The target is a GIY-YIG domain-containing protein from unclassified Candidatus Bathyarchaeota.

Target sequence: MSQPQLRMRQTIGGYTFEGPYMTPDLVPQSPAVYAIVCSDQRNYYLLDVGYSADARRAVKRSPRRRCWEANTRGALMYSFLVDGQLDEAGYRALEKEIRGKYPQVPCGQR

Starting minibinder: MLTFEAFRRDEDRAILFARQDGGELPSQFELEYELDEEERGRSDEEIRAELERELREFLRRLA

Modelled complex:
Amino acid sequence: MSQPQLRMRQTIGGYTFEGPYMTPDLVPQSPAVYAIVCSDQRNYYLLDVGYSADARRAVKRSPRRRCWEANTRGALMYSFLVDGQLDEAGYRALEKEIRGKYPQVPCGQR
Amino acid sequence: MLTFEAFRRDEDRAILFARQDGGELPSQFELEYELDEEERGRSDEEIRAELERELREFLRRLA
Repeated sequence: MSQPQLRMRQTIGGYTFEGPYMTPDLVPQSPAVYAIVCSDQRNYYLLDVGYSADARRAVKRSPRRRCWEANTRGALMYSFLVDGQLDEAGYRALEKEIRGKYPQVPCGQR
Repeated sequence: MLTFEAFRRDEDRAILFARQDGGELPSQFELEYELDEEERGRSDEEIRAELERELREFLRRLA
């Protein structure tokens, strides 16, 4: 039978993200905090955290994809967090809070 | 290590709850699956087993 939609959730930095998914096509075309993750079959690793007003476009076209590919331990995966009550400043504060909990993240350094 | 915590189902959908402990990013998973008409006639055990296989396969592909 055709596969119905699977939805997964993942806790990152104490916040519930939807994901991880192996296709960026499931990332919304809306404001979202996104996380780029990978796995070595035993553990998940965080490669990057970001924000965009159009998260799908940002993830698909990111110049940081080269860094993600260089640091991944397996397939790249995408998780995202949407909160309709946040404005842009709220999303950027959330991104900063989450990224601050993972100082060893290899990509997205300023 | 993958641990299956719970399974819940109604007529239209099934949800498998699992977690994977360890590493830098311990994770909890909620796999939600919308049932089609043929699948609504299957037992809870059959649906749960299929979801568990799908999650294991997803994790295996990450290598």

Every structure here, and every reported effect on binding, comes from computation rather than experiment.

Q: What does the binder loop replacement L25Y do?

A: It is predicted to impair binding. L25 nestles among the target's I12, V37, Y44, Y45, L46 and Y102. Tyrosine's polar tip may suit this greasy patch poorly, but the candidate has no reliable pose to confirm that.

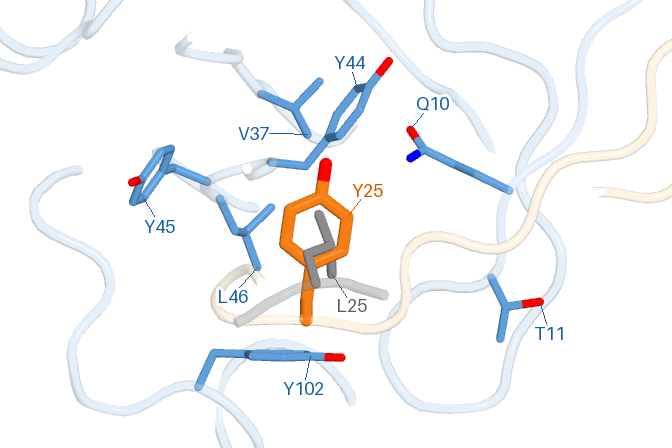
L25Y near target V37, Y44 and L46, with the old side chain gray, the new one orange and target residues blue. In every panel, a dashed line is a polar contact in that particular model; some don't hold up in repeat predictions, and the text doesn't count them.

Q: How about E24I+F29I, in that loop and strand 3?

A: Predicted affinity holds steady. I24 rests against target Y102, while I29 keeps target M8 and trades P20 and Y44 for L6. Gains and losses may cancel.

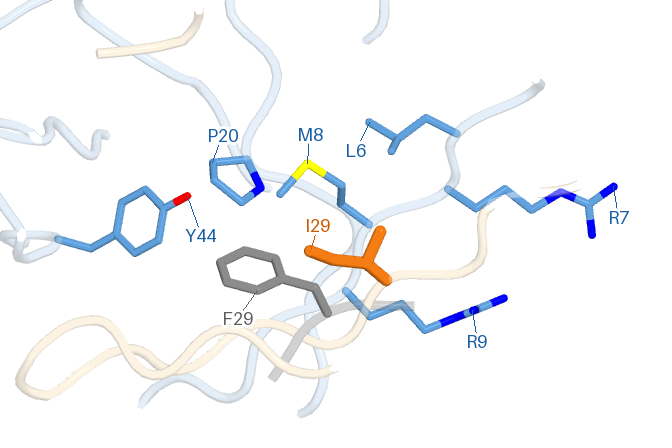
F29I with target L6, M8, P20 and Y44.

Q: What happens with Y33F+R60S+A63Q, in strand 3 and near the binder's C-terminus?

A: The candidate ranks level with the parent, the best design so far. F33 keeps target P4 and adds M1. Position 60 loses its backbone hydrogen bond to target Q41, but Q63 bonds to that residue instead.

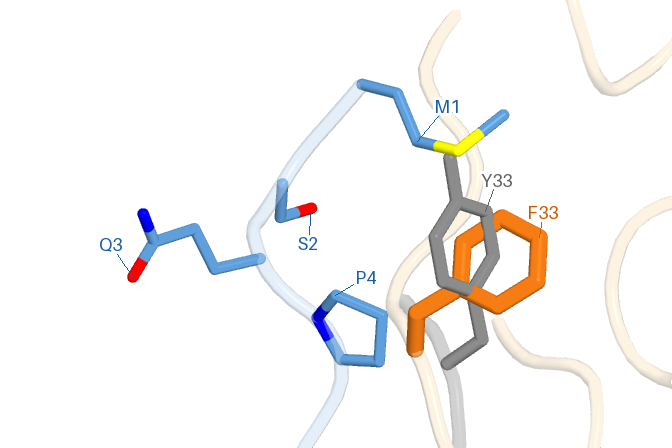
Y33F with target M1 to P4, the old binder overlaid on the new pose.

Q: And Q20I+L51Q+E54L, in strand 2 and helix 2?

A: The set is predicted to be harmless. I20 still touches target Y44 but cannot make glutamine's hydrogen bond to the backbone of target R42, so that bond looks dispensable. Positions 51 and 54 make no lasting contact before or after.

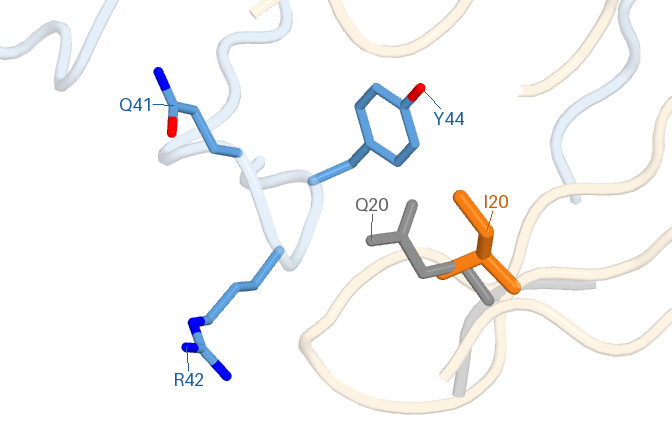
Q20I with target Q41, R42 and Y44.

Q: Does reversing a strand 3 charge with E34R matter?

A: Predicted binding stays about the same. E34 only grazes target Q5 and R34 finds no regular partner, so charge seems unimportant here.

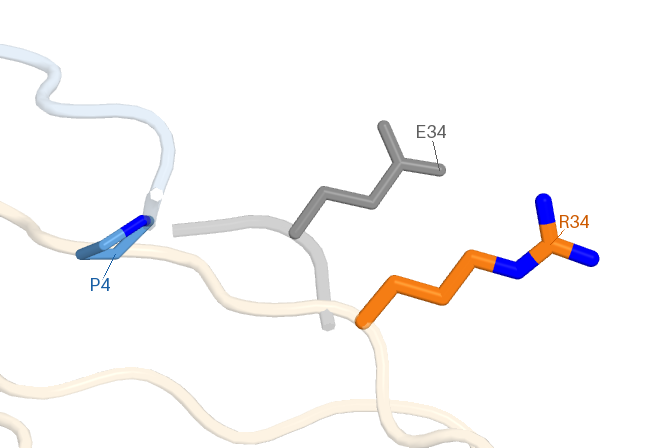
E34R with target P4.

Q: What about E32F+Y33F, on the same strand?

A: The ranking hardly moves. F32 turns a glancing contact into packing and a backbone hydrogen bond with target Q5, and F33 touches target S2 as well as P4. Binder L25 and F29 each lose a tyrosine contact, perhaps offsetting this.

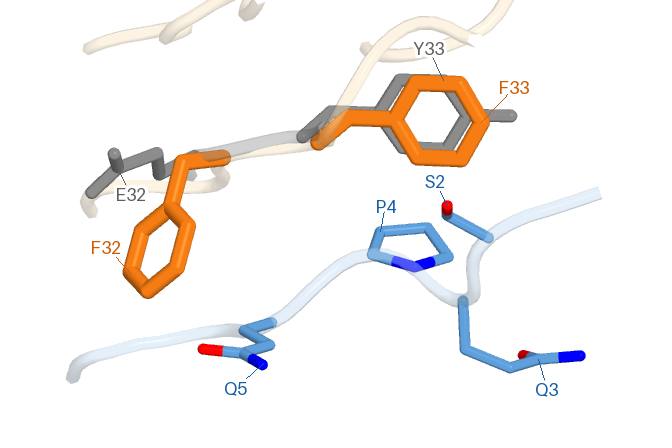
E32F+Y33F with target S2 to Q5, the old binder overlaid on the new pose.

Q: How does Q28Y+E30N+E32V fare along strand 3?

A: It ranks lower, with no trustworthy pose. Q28 and E32 only brush the target, whereas E30 forms a salt bridge with target R9 that neutral asparagine cannot. Still, no single replacement can be blamed.

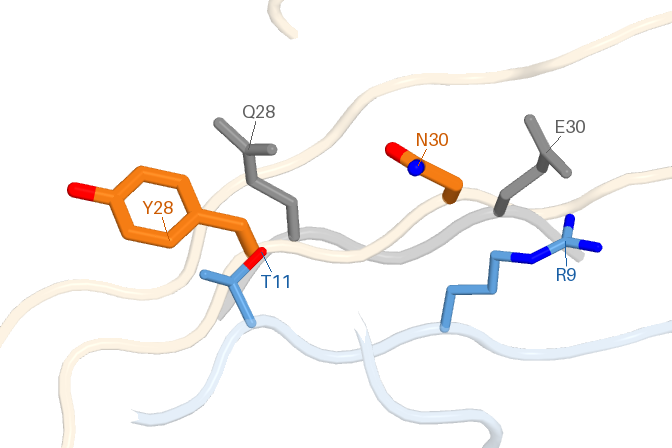
Q28Y+E30N with target R9 and T11.

Q: What comes of Q28L+E34P+L51K, in strand 3 and helix 2?

A: Predicted affinity falls, and the placement becomes uncertain. The original residues have little or no target contact, so contacts don't explain the drop. Proline might disturb the strand, or lysine the binder's own packing.

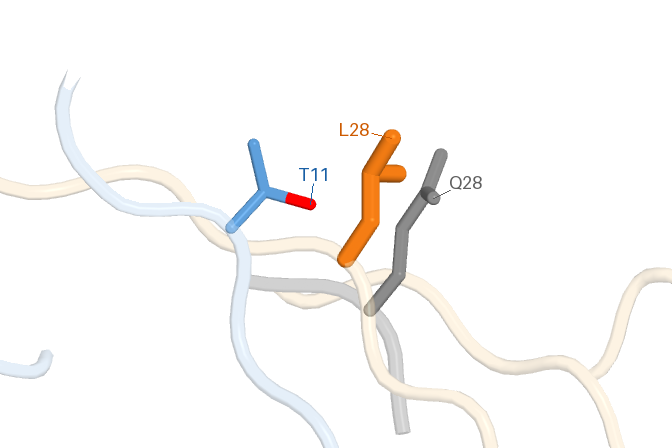
Q28L with target T11.

Q: Does shortening a helix 1 side chain with E39D change anything?

A: It is predicted to be harmless. E39 has no consistent partner in this parent, and D39 merely skims target M1.

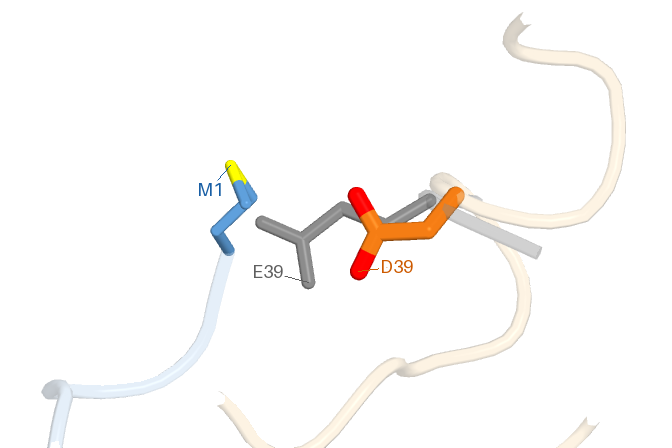
E39D with target M1, the old binder overlaid on the new pose.

Q: What does S27P do in the loop before strand 3?

A: Predicted affinity rises sharply, and this candidate becomes the parent. S27 hydrogen-bonds to target Q10 and touches Y44. Proline gives up that bond, keeps Y44 and adds target M8.

The loop also resettles: binder E24 takes over G23's backbone hydrogen bond to target N43 and pairs with the backbone of Y44. Proline's rigid, nonpolar ring probably both covers a hydrophobic spot and holds the loop in a favorable shape.

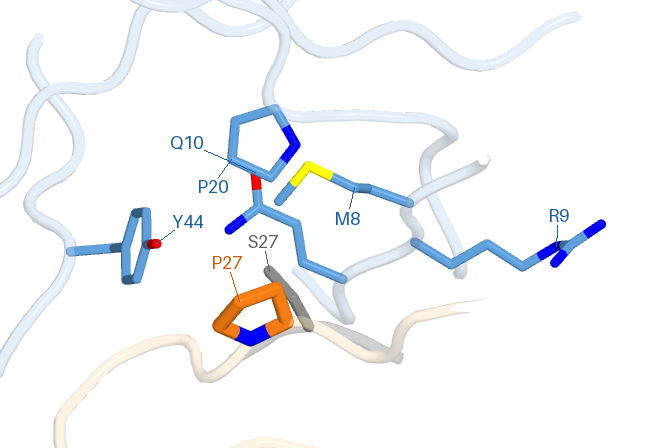
S27P with target M8, Q10 and Y44, the old binder overlaid on the new pose.

Q: What is the effect of Y33L+E54V, in strand 3 and helix 2?

A: The pair is predicted to improve binding and is carried forward. L33 keeps target P4 and adds S2, while V54 sits against P4, which glutamate only grazed. Binder L51 joins them, and binder E39 hydrogen-bonds to S2. Nonpolar neighbors plausibly suit the target's proline ring, though the two replacements cannot be credited separately.

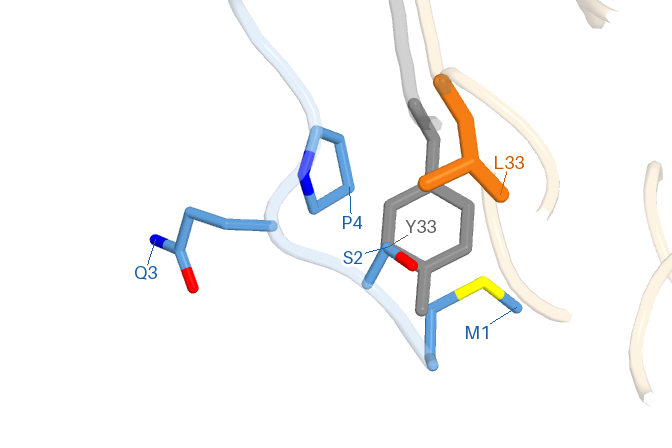
Y33L with target M1, S2, Q3 and P4.

Q: How does strand 3 respond to Q28A+F29D?

A: The candidate ranks far lower and has no dependable pose. In the parent, Q28 pairs its backbone with target R9, and F29 lies against target L6 and M8. Alanine could still make that backbone bond, so a charge among hydrophobic side chains is the likelier problem.

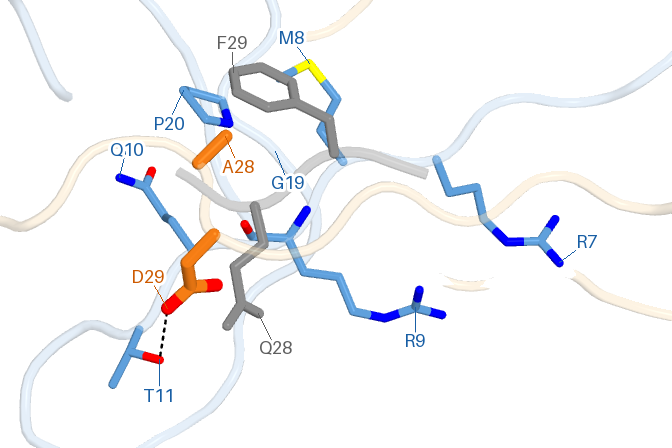
Q28A+F29D with target M8, R9 and P20.

Q: What about L25F+F29Y+E34M, across the loop and strand 3?

A: Predicted affinity is essentially unchanged. F25 keeps leucine's contacts and adds target L46 and Y102, Y29 retains target L6 and M8, and M34 gains a backbone bond to target S2. However, binder Q20 and E24 lose their hydrogen bonds to target R42, N43 and Y44, which may cancel the gains.

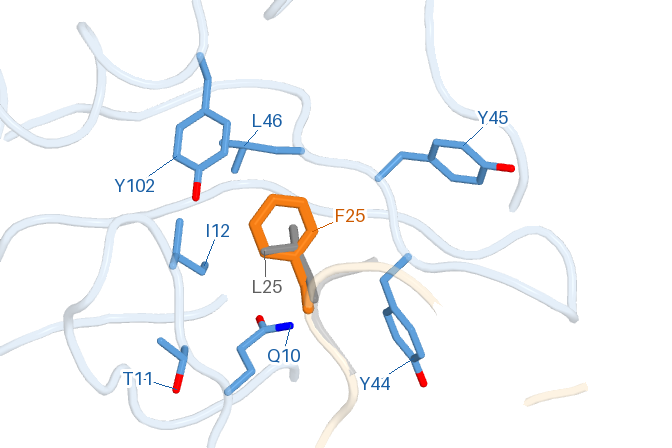
L25F with target I12, Y44, L46 and Y102.

Q: What does F29L do on its own?

A: It is predicted to be very harmful. Leucine loses target L6 and M8 and only brushes R9, Q10, P20 and Y44. The pose shifts, pulling binder P27 off M8 and breaking loop hydrogen bonds to target N43 and Q10.

Isoleucine kept L6 and M8 within reach, albeit in an earlier parent and alongside E24I. Holding those contacts therefore seems to matter more than having a ring.

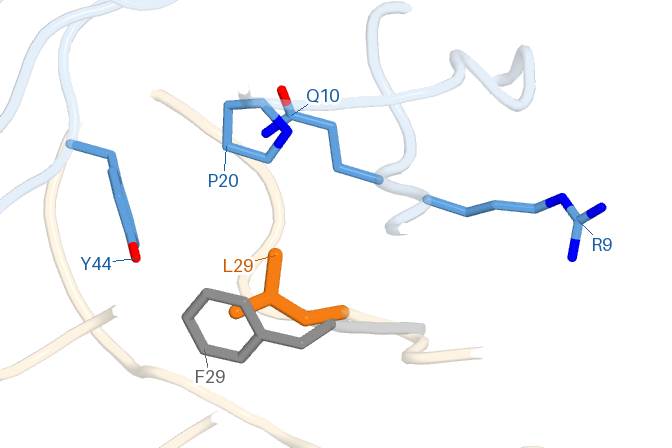
F29L with target R9, Q10, P20 and Y44, the old binder overlaid on the new pose.

Q: How does E30R+F58A+L62F play out in strand 3 and helix 2?

A: The combination is predicted to be helpful and becomes the parent. R30 loses the salt bridge to target R9 but keeps its backbone pairing with R7. A58 largely withdraws from target L6 and M8, while F62 extends leucine's contact with target M22 to M8 and M77. Binder L55 now reaches L6.

Shrinking position 58 may make room for the ring at 62, and flexible methionines generally accommodate aromatics well. None of the three replacements is tested alone, though.

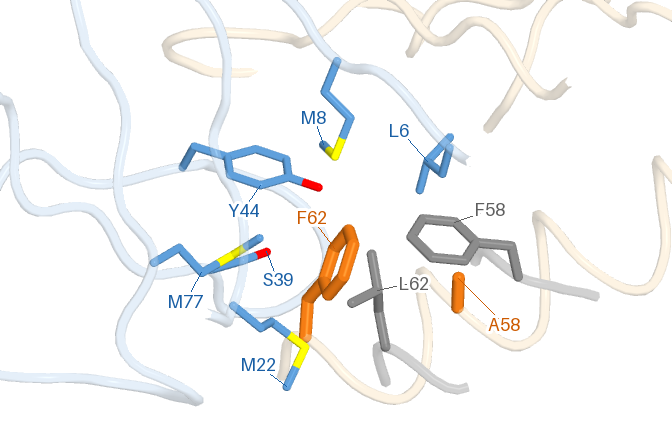
F58A+L62F with target L6, M8, M22 and M77.

Q: What follows from E39D+F62W, one in each helix?

A: Predicted affinity falls, so the parent stays. D39 still touches target M1 but loses the hydrogen bond to the backbone of S2. W62 keeps target M8 and M22 but exchanges M77 for L6, perhaps because of its bulk. Either could be responsible: E39D was harmless earlier, but E39 then had no bond to lose.

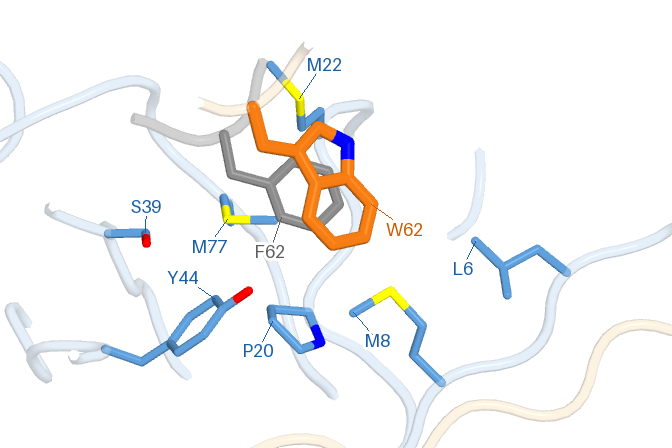
F62W with target L6, M8, M22 and M77.

The best design carries S27P+E30R+Y33L+E54V+F58A+L62F. It ranks far higher than the start, and its interface is predicted with confidence.

Final sequence: MLTFEAFRRDEDRAILFARQDGGELPPQFRLELELDEEERGRSDEEIRAELERVLREALRRFA

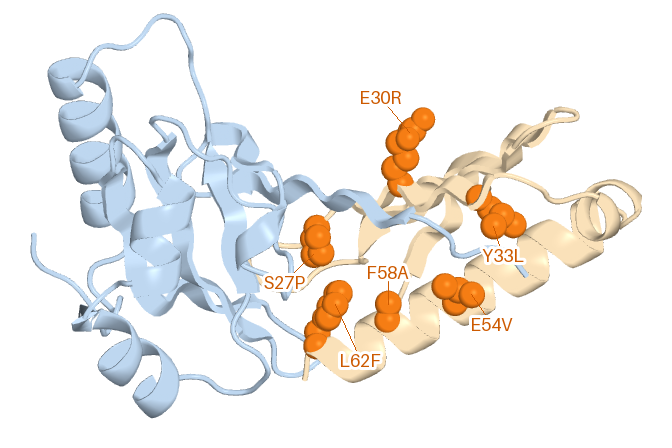
The final complex, with the target pale blue, the binder pale orange and side chains that differ from the start as orange spheres.

The predictions favor a binder that pairs a strand with the target's N-terminal strand, using the backbones of positions 28, 30 and 32 against target R9, R7 and Q5. The salt bridge to R9 appears optional. In the preceding loop, proline at 27 against target M8 and Y44 gives the clearest gain, and leucine or phenylalanine at 25 covers target I12 and Y44.

Position 29 needs a side chain that stays on target L6 and M8, as phenylalanine and tyrosine do. The favored combinations also place aliphatic residues at 33 and 54 near target P4, and pair a small residue at 58 with phenylalanine at 62, facing target M8, M22 and M77.

The predictions argue against leucine at 29 and, on the starting design, tyrosine at 25. Aspartate at 29, proline at 34, and tryptophan at 62 with aspartate at 39 also deserve caution, although they appear only in combinations that rank lower.